Interviewer: What surface of the target does the binder cover?

Designer: A mostly helical face of a DUF2285 domain-containing protein from Alphaproteobacteria, where greasy side chains sit among charged ones. The binder is a 91-residue helical minibinder. Every structure and every verdict here comes from computation, not from a measured affinity, so real binding remains unknown.

Interviewer: These are the two sequences we start from.
Target: MSDPADVPGEHIPLDTAELTDYDRAHFKHYIMMLDGDAAGASWQEIMRIVFQVDPDADPARCKRRFDAHLSRARWMTRKGYKQLLDEHR
Starting binder, our first baseline: NEEKEENKEAIEFAKELIDEIKSKNKDHKLLQKYLDAVEKVLEKYEKGGDYEGVKKEVRKYLDKRREKFKNEDISTDLYELEFILYFFIDN

Co-folded model of the target and the binder:
Amino acid sequence: MSDPADVPGEHIPLDTAELTDYDRAHFKHYIMMLDGDAAGASWQEIMRIVFQVDPDADPARCKRRFDAHLSRARWMTRKGYKQLLDEHR
Amino acid sequence: NEEKEENKEAIEFAKELIDEIKSKNKDHKLLQKYLDAVEKVLEKYEKGGDYEGVKKEVRKYLDKRREKFKNEDISTDLYELEFILYFFIDN
Repeated sequence: MSDPADVPGEHIPLDTAELTDYDRAHFKHYIMMLDGDAAGASWQEIMRIVFQVDPDADPARCKRRFDAHLSRARWMTRKGYKQLLDEHR
Repeated sequence: NEEKEENKEAIEFAKELIDEIKSKNKDHKLLQKYLDAVEKVLEKYEKGGDYEGVKKEVRKYLDKRREKFKNEDISTDLYELEFILYFFIDN
């Protein structure tokens, strides 16, 4: 495949208790994924639109990336926003 | 009790974000109307209104923002505010 290191969405967010630099760089992507999920879009359509990838090229890998990013986006709505509140104060 | 305190903190933060976004975007009339509507929904929730009705109203305003401001890069504050709005929908 092509060169890897700086392709958006190729990485998976860390499953950690703290807000990361990766998360801060992907707030827009997380919101777009939440919007798409709420609108009933398929995971394939969400990944194609948000990360501009072809979900059919490697579906298993793309699904794992989708699941990890959506899970992290939901963590933002449950826990991560509190760290934003602490920073704002 | 614990959830009630979390909701209060989330609402206070959301109102602060709304004020900041409005001050930075004084000339964006559609955004001002959207933020005014969101603030009214948050105030209804704060006063102990219908929980399910408030979730439906939050969803409606998120959908309106997506349609009316599609692909606008307004600010990071808007994304932070919307994490809080999704908190109310999911909880």
Which residues meet?

Designer: Binder helix 4 does most of the packing. Its Phe83 sits among target Phe27, Tyr30, Ile31, Leu34 and Met76, with Tyr79, Tyr86 and Phe87 alongside. Helix 1 lays Phe13 on target Leu84, Leu85 and His88, and its glutamates face target Lys82 and Arg89. From helix 3, Arg65 pairs with target Asp35.

Interviewer: Round one combines glutamate 12 to leucine on helix 1 with tyrosine 86 to asparagine and phenylalanine 87 to leucine on helix 4. How do you characterise the predicted outcome?

Designer: Severely impaired binding. In the baseline, Glu12 forms a salt bridge with target Arg89, Tyr86 packs on target Ile31, Leu34 and Thr77 and hydrogen-bonds at Asp35, and Phe87 covers target Thr77 and Tyr81. The model can't place the variant reliably, so its new contacts are unreadable. Probably the small, polar asparagine can't replace tyrosine's packing, but the three substitutions aren't separated. The baseline stays.

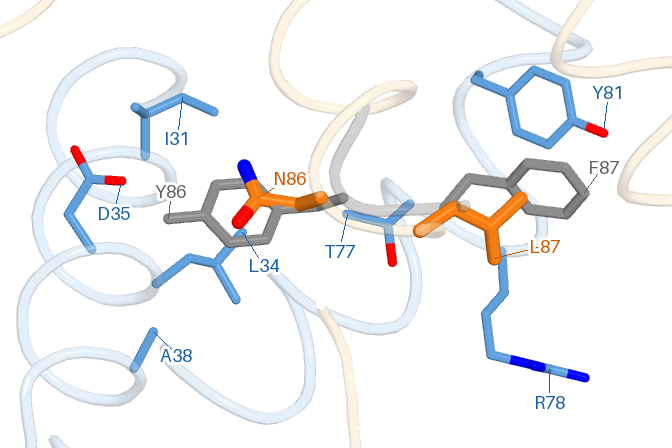
Binder substitutions tyrosine 86 to asparagine and phenylalanine 87 to leucine, old side chains gray and new ones orange, near target Ile31, Leu34, Asp35, Thr77 and Tyr81 in blue. The close-ups each come from a single predicted structure, whose polar contacts are dashed; the text follows the consensus of the predictions, so the two can differ.

Interviewer: Next, glutamate 16 to phenylalanine on helix 1 and glutamate 82 to arginine on helix 4. Any predicted binding penalty?

Designer: Yes, a large one. Glu16 starts in a salt bridge with target Arg89, and Glu82 rests on target Ile31. Again the variant has no trustworthy placement, so the contacts can't say which substitution is responsible. The baseline is unchanged.

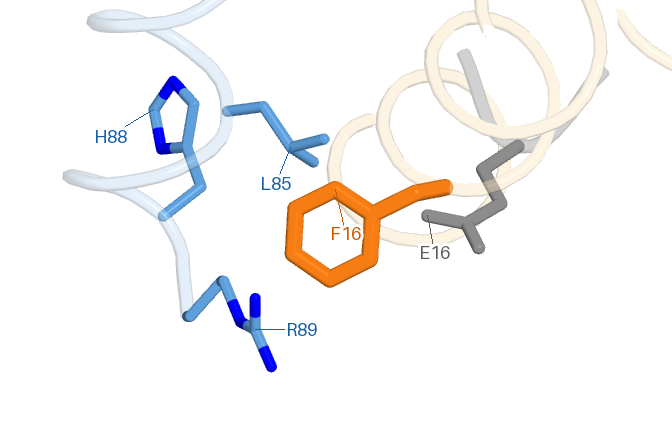
Binder substitution glutamate 16 to phenylalanine, near target Leu85, His88 and Arg89.

Interviewer: Round three keeps glutamate 82 to arginine but pairs it with asparagine 7 to isoleucine, on helix 1 and away from the target. A gain or a loss, in your view?

Designer: Seemingly a loss, and a large one by prediction. Residue 7 touches nothing before or after. Arg82 still packs on target Ile31 and adds a salt bridge with target Asp35, but Arg65 loses its own bridge to that aspartate. Perhaps the new charge is redundant, since Asp35 already has an arginine partner. We keep the baseline.

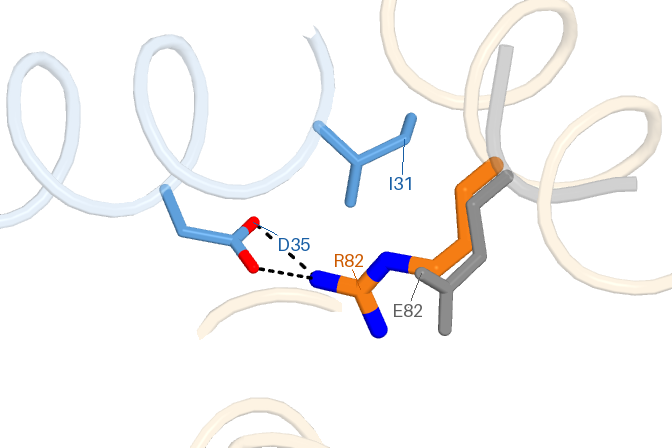
Binder substitution glutamate 82 to arginine, near target Ile31 and Asp35.

Interviewer: Round four joins arginine 66 to lysine on helix 3, glutamate 82 to arginine, and phenylalanine 87 to tryptophan. How would you characterise it?

Designer: Binding is predicted to be badly impaired. Arg66 packs on target Asp35 in the baseline, and Phe87 on target Thr77 and Tyr81. The model finds no dependable arrangement for the variant. Tryptophan's extra bulk may be hard to fit, but arginine 82 is present too, so the blame is shared. The baseline stands.

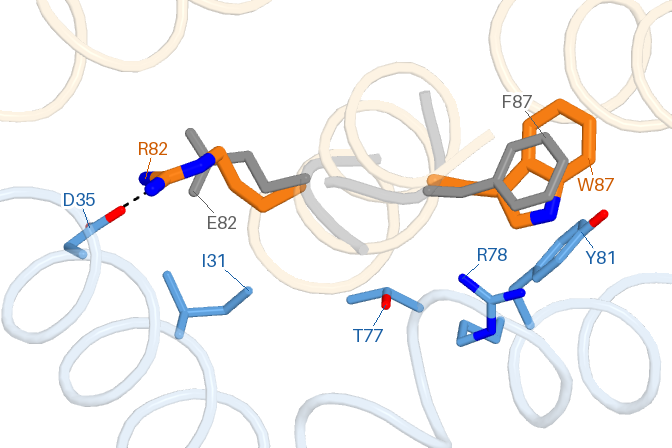
Binder substitutions phenylalanine 87 to tryptophan and glutamate 82 to arginine, near target Ile31, Asp35, Thr77 and Tyr81.

Interviewer: Now three charged residues are neutralised: glutamate 12 to alanine, arginine 65 to alanine, and aspartate 73 to asparagine in the loop before helix 4. Any penalty?

Designer: Yes, a clear predicted penalty. Glu12 gives up its salt bridge with target Arg89, and Arg65 its bridge with target Asp35; Asp73 had only a marginal contact with target Lys28. Arg66 takes over at Asp35, yet the loss remains. Alanine carries no charge to pair with, which probably contributes. The baseline isn't replaced.

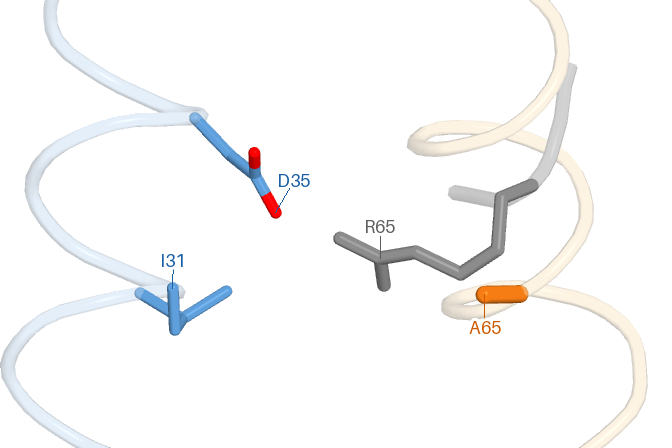
Binder substitution arginine 65 to alanine, near target Ile31 and Asp35.

Interviewer: Round six has glutamate 16 to threonine, glutamate 80 to aspartate and phenylalanine 83 to tyrosine. Gain or loss?

Designer: Seemingly a loss, again predicted to be large. Glu80 packs on target Phe27 and Leu84, while Phe83 fills the greasy centre of the site. No reliable pose emerges for the variant. Tyrosine would bring a polar hydroxyl to that centre, a plausible handicap, though the round doesn't isolate it. The baseline holds.

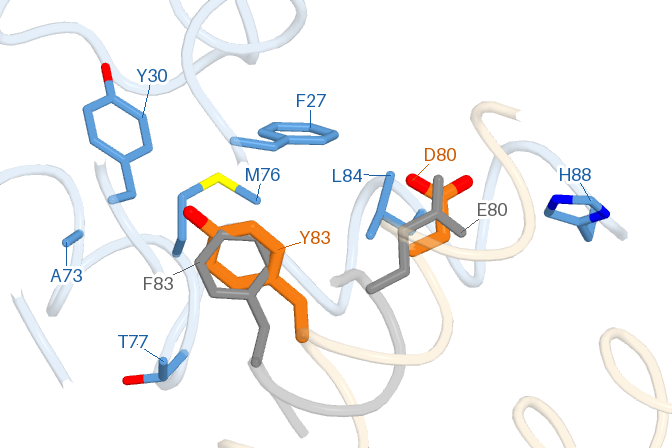
Binder substitutions phenylalanine 83 to tyrosine and glutamate 80 to aspartate, near target Phe27, Tyr30, Met76, Thr77 and Leu84.

Interviewer: Glutamate 16 to phenylalanine returns, now with glutamate 43 to lysine on helix 2 and tyrosine 61 to leucine on helix 3. How do you characterise this one?

Designer: Improved predicted binding, so all three substitutions carry forward as the new baseline. Phe16 trades the salt bridge with target Arg89 for packing on target His88, a reasonable match between aromatic rings. Residues 43 and 61 touch no target residue in either version, so the contacts don't show whether they help.

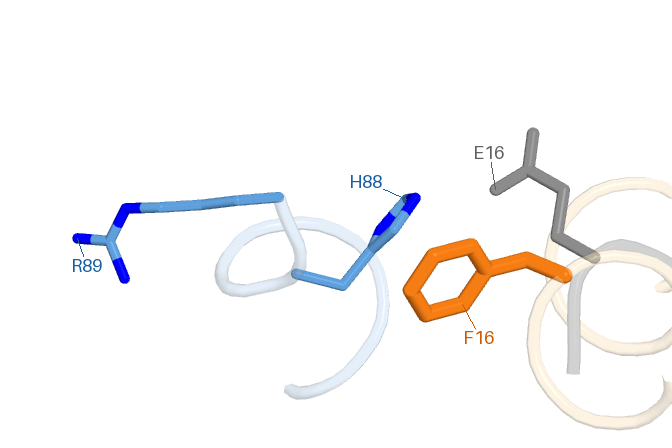
Binder substitution glutamate 16 to phenylalanine, near target His88 and Arg89.

Interviewer: On that baseline, tyrosine 79 to phenylalanine and phenylalanine 83 to lysine, both on helix 4. Any penalty?

Designer: Yes, a large one is predicted. Tyr79 packs on target Phe27, Lys28 and Ile31, beside Phe83. The variant can't be positioned with confidence. A charged lysine is likely a poor match for the greasy surroundings of position 83, although the change at 79 comes with it. The baseline remains.

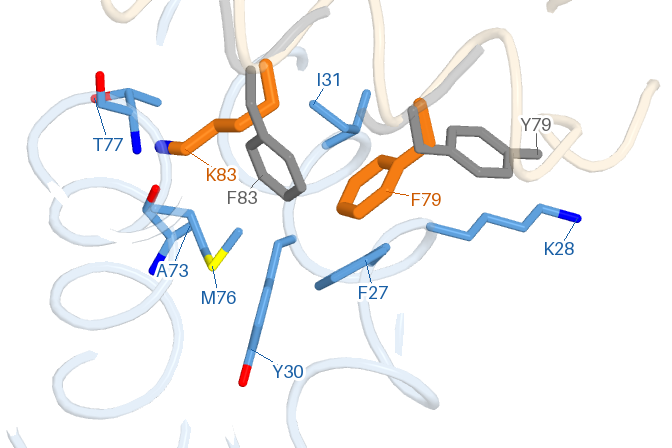
Binder substitutions phenylalanine 83 to lysine and tyrosine 79 to phenylalanine, laid onto the earlier design's pose near target Phe27, Lys28, Tyr30, Ile31 and Met76.

Interviewer: Round nine takes lysine 15 to leucine and isoleucine 21 to valine, both on helix 1 without target contacts, plus glutamate 82 to arginine. Gain or loss?

Designer: Seemingly a loss, and the predicted drop is large. Arg82 again keeps target Ile31 and gains a salt bridge with target Asp35. Meanwhile, helix 1 loosens: Phe13 no longer packs on target Leu84, nor Phe16 on target His88. As before, a further positive charge at Asp35 may add little. We stay with the baseline.

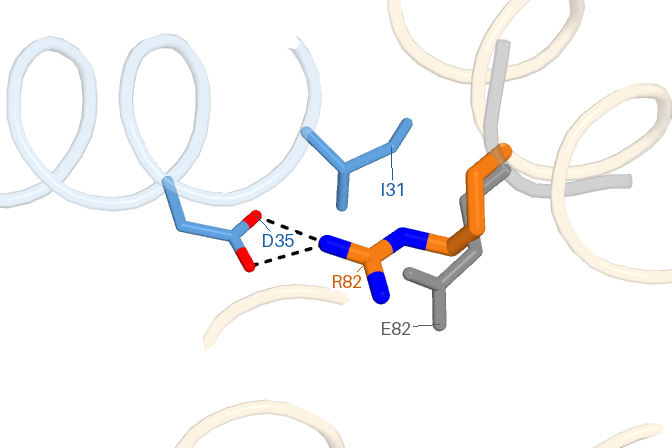
Binder substitution glutamate 82 to arginine in round nine, near target Ile31 and Asp35.

Interviewer: Now tyrosine 79 to phenylalanine, tyrosine 86 to lysine and phenylalanine 87 to leucine. Your characterisation?

Designer: Strongly impaired binding, by prediction. Phe79 keeps all of Tyr79's contacts, and Leu87 still packs on target Tyr81. Lys86 forms a salt bridge with target Asp35 but loses target Thr77 and the hydrogen bonds to the backbone of target Leu34 and Asp35. Lysine lacks the aromatic ring, which may matter here. The baseline stays put.

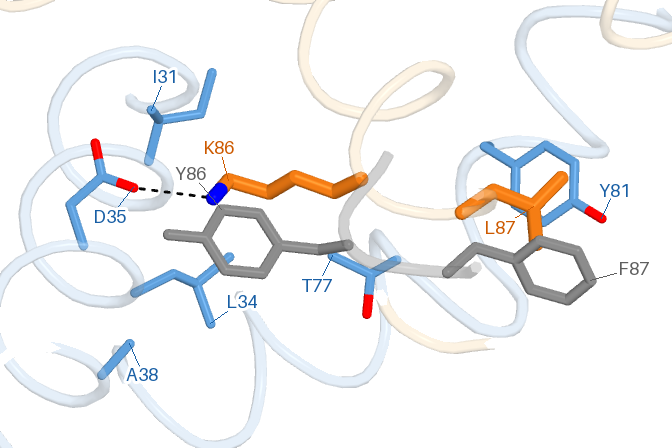
Binder substitutions tyrosine 86 to lysine and phenylalanine 87 to leucine, near target Ile31, Leu34, Asp35, Thr77 and Tyr81.

Interviewer: Round eleven is gentler on paper: glutamate 9 to glutamine on helix 1, and tyrosine 86 to phenylalanine. Any penalty?

Designer: Yes, a plain predicted penalty. Residue 9 has only a slight contact with target Leu85 either way. Phe86 still packs on target Ile31, Leu34 and Thr77, but every hydrogen bond Tyr86 makes at target Leu34 and Asp35 disappears. Losing the hydroxyl is the likeliest reason, with some doubt because residue 9 changes too. No new baseline.

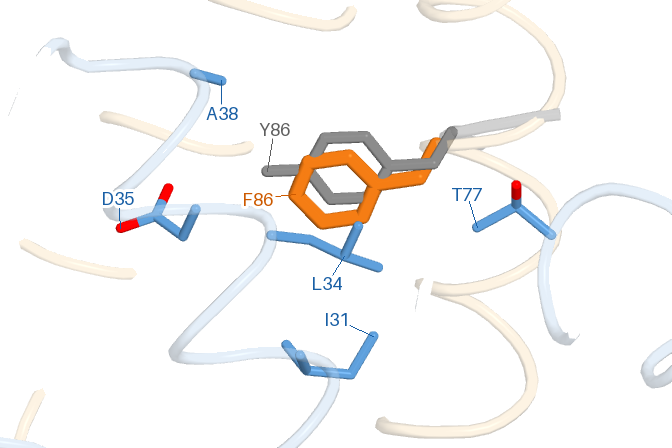
Binder substitution tyrosine 86 to phenylalanine, near target Ile31, Leu34, Asp35 and Thr77.

Interviewer: Phenylalanine 16 to lysine, tyrosine 79 to phenylalanine and phenylalanine 83 to leucine come together next. Gain or loss?

Designer: Seemingly a loss, with a large predicted effect. Lys16 swaps packing on target His88 for a hydrogen bond to its backbone. Phe79 loses target Phe27, and Leu83 loses target Tyr30 and Leu34. Less aromatic surface at 16 and 83 could explain part of this, but the shares can't be divided. The baseline is kept.

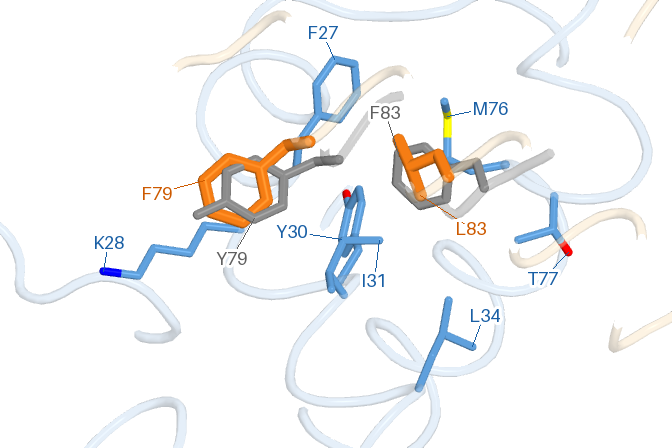
Binder substitutions phenylalanine 83 to leucine and tyrosine 79 to phenylalanine, near target Phe27, Lys28, Tyr30, Ile31, Leu34 and Met76.

Interviewer: Round thirteen has glutamine 32 to asparagine on helix 2, serine 75 to proline in the loop before helix 4, and aspartate 90 to glutamine near the binder's end. How do you characterise it?

Designer: Improved predicted binding, and all three join the baseline. Asp90 has only a glancing contact with target Thr77; Gln90 forms a hydrogen bond with it, which suits two polar side chains. Residues 32 and 75 touch nothing on the target, so their contribution is unexplained.

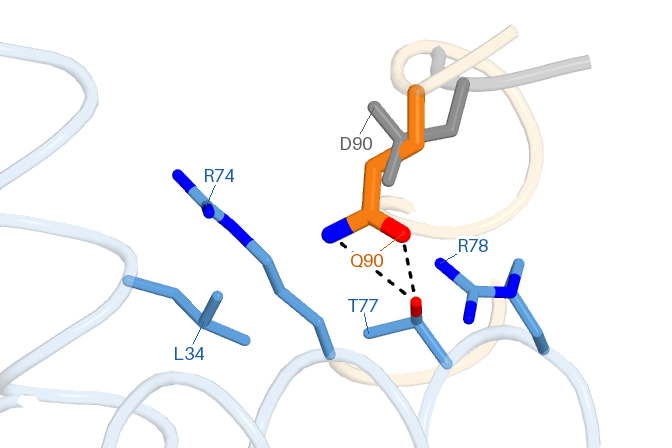
Binder substitution aspartate 90 to glutamine, near target Leu34, Arg74, Thr77 and Arg78.

Interviewer: Lysine 68 to asparagine on helix 3, threonine 76 to serine at the start of helix 4, and glutamate 82 to arginine. Any penalty?

Designer: Yes, a clear one is predicted. Residues 68 and 76 have no steady target contact before or after. Arg82 gains its salt bridge with target Asp35, while Arg65 and Arg66 both lose theirs. That looks more like an exchange of charge pairs than an addition. The baseline carries on.

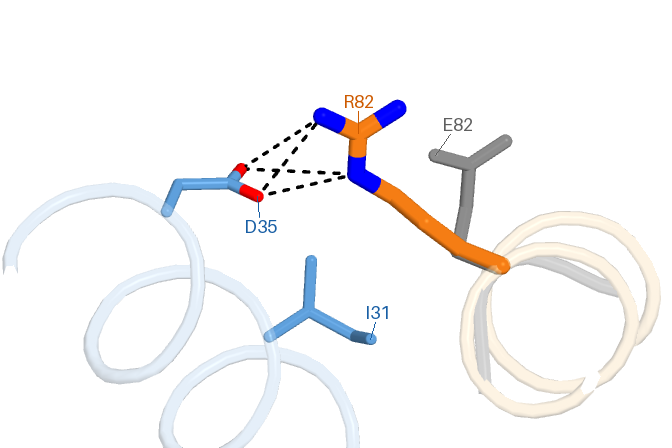
Binder substitution glutamate 82 to arginine in round fourteen, near target Ile31 and Asp35.

Interviewer: Then glutamate 6 to tryptophan on helix 1, tyrosine 86 to arginine and phenylalanine 87 to lysine. Gain or loss?

Designer: Seemingly a loss, and predicted to be large. Trp6 still packs on target Lys82 but drops Glu6's salt bridge. Arg86 pairs with target Asp35 yet loses tyrosine's hydrogen bonds, and Lys87 keeps target Tyr81 but not Thr77. Replacing two aromatics with charged chains probably hurts this greasy edge. The baseline survives.

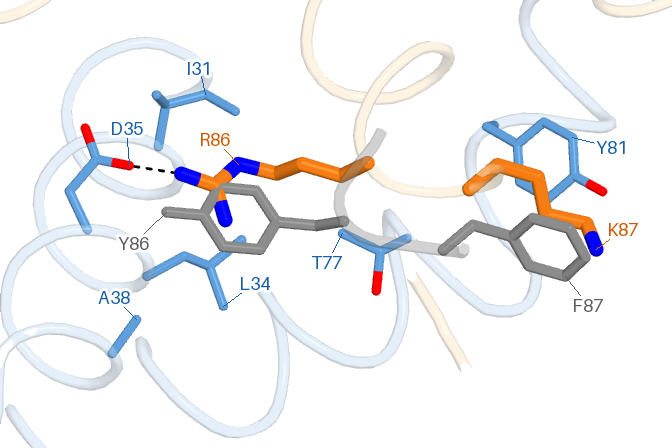
Binder substitutions tyrosine 86 to arginine and phenylalanine 87 to lysine, near target Ile31, Leu34, Asp35, Thr77 and Tyr81.

Interviewer: Round sixteen pairs glutamate 6 to alanine with phenylalanine 83 to isoleucine. Your characterisation?

Designer: Improved predicted binding, and both substitutions are carried forward. Ala6 gives up the contacts with target Lys82. Ile83 leaves target Tyr30 and Leu34 but keeps Phe27, Ile31 and Met76 and adds Thr77 and Tyr81. A greasy, compact side chain seems to suit this spot, though the pair isn't separated.

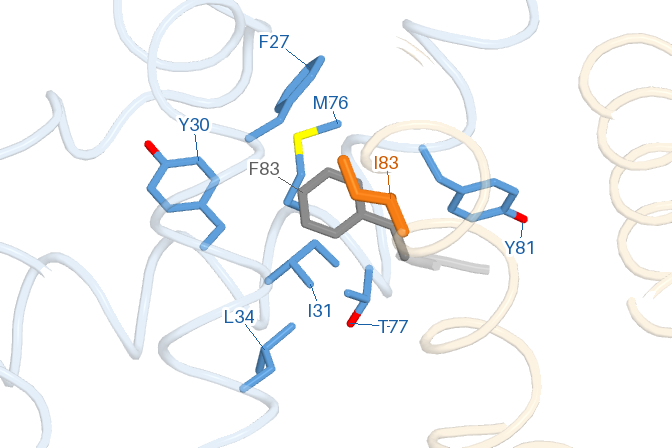
Binder substitution phenylalanine 83 to isoleucine, near target Phe27, Ile31, Met76, Thr77 and Tyr81.

Interviewer: So which design is the overall best?

Designer: This last one, predicted to be far better than the start. It combines the changes at 6, 16, 32, 43, 61, 75, 83 and 90.
Best binder: NEEKEANKEAIEFAKFLIDEIKSKNKDHKLLNKYLDAVEKVLKKYEKGGDYEGVKKEVRKLLDKRREKFKNEDIPTDLYELEIILYFFIQN

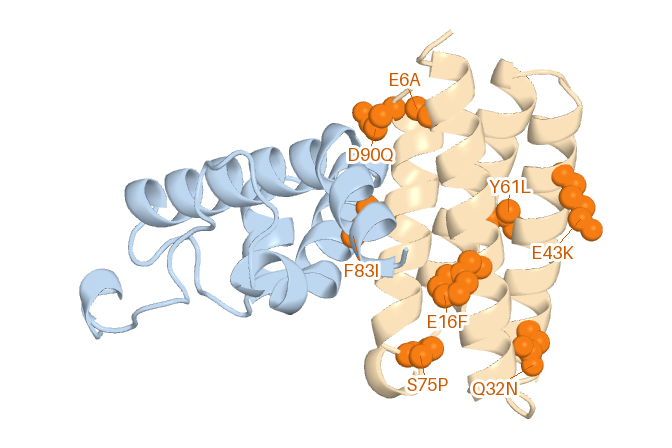
The whole final complex, with the target pale blue, the binder pale orange, and side chains that differ from the start shown as orange spheres.

Interviewer: What does this target want from a binder?

Designer: The predictions favor a greasy helix 4 over target Phe27, Ile31, Met76 and Tyr81. Position 83 wants an uncharged, greasy side chain: isoleucine does well in company, while lysine, tyrosine and leucine appear only in losing combinations. Position 86 wants tyrosine, for both packing and hydrogen bonds at target Asp35; asparagine, lysine, arginine and even phenylalanine all accompany losses. Phenylalanine 87 and tyrosine 79 are also best kept, though neither is tested alone.

On helix 1, Phe13 covers target Leu84, Leu85 and His88. Phenylalanine at 16 can add to that, but it appears in one losing round as well as a winning one. In the final model, Glu9 pairs with target Lys82 and Arg89, so Glu6 seems dispensable.

For target Asp35, the predictions favor arginines on helix 3, at 59 and 65. Avoid arginine at 82: all five rounds containing it lose, always with other changes, even when it forms a new salt bridge. One more charge pair is no guarantee of a better predicted interface.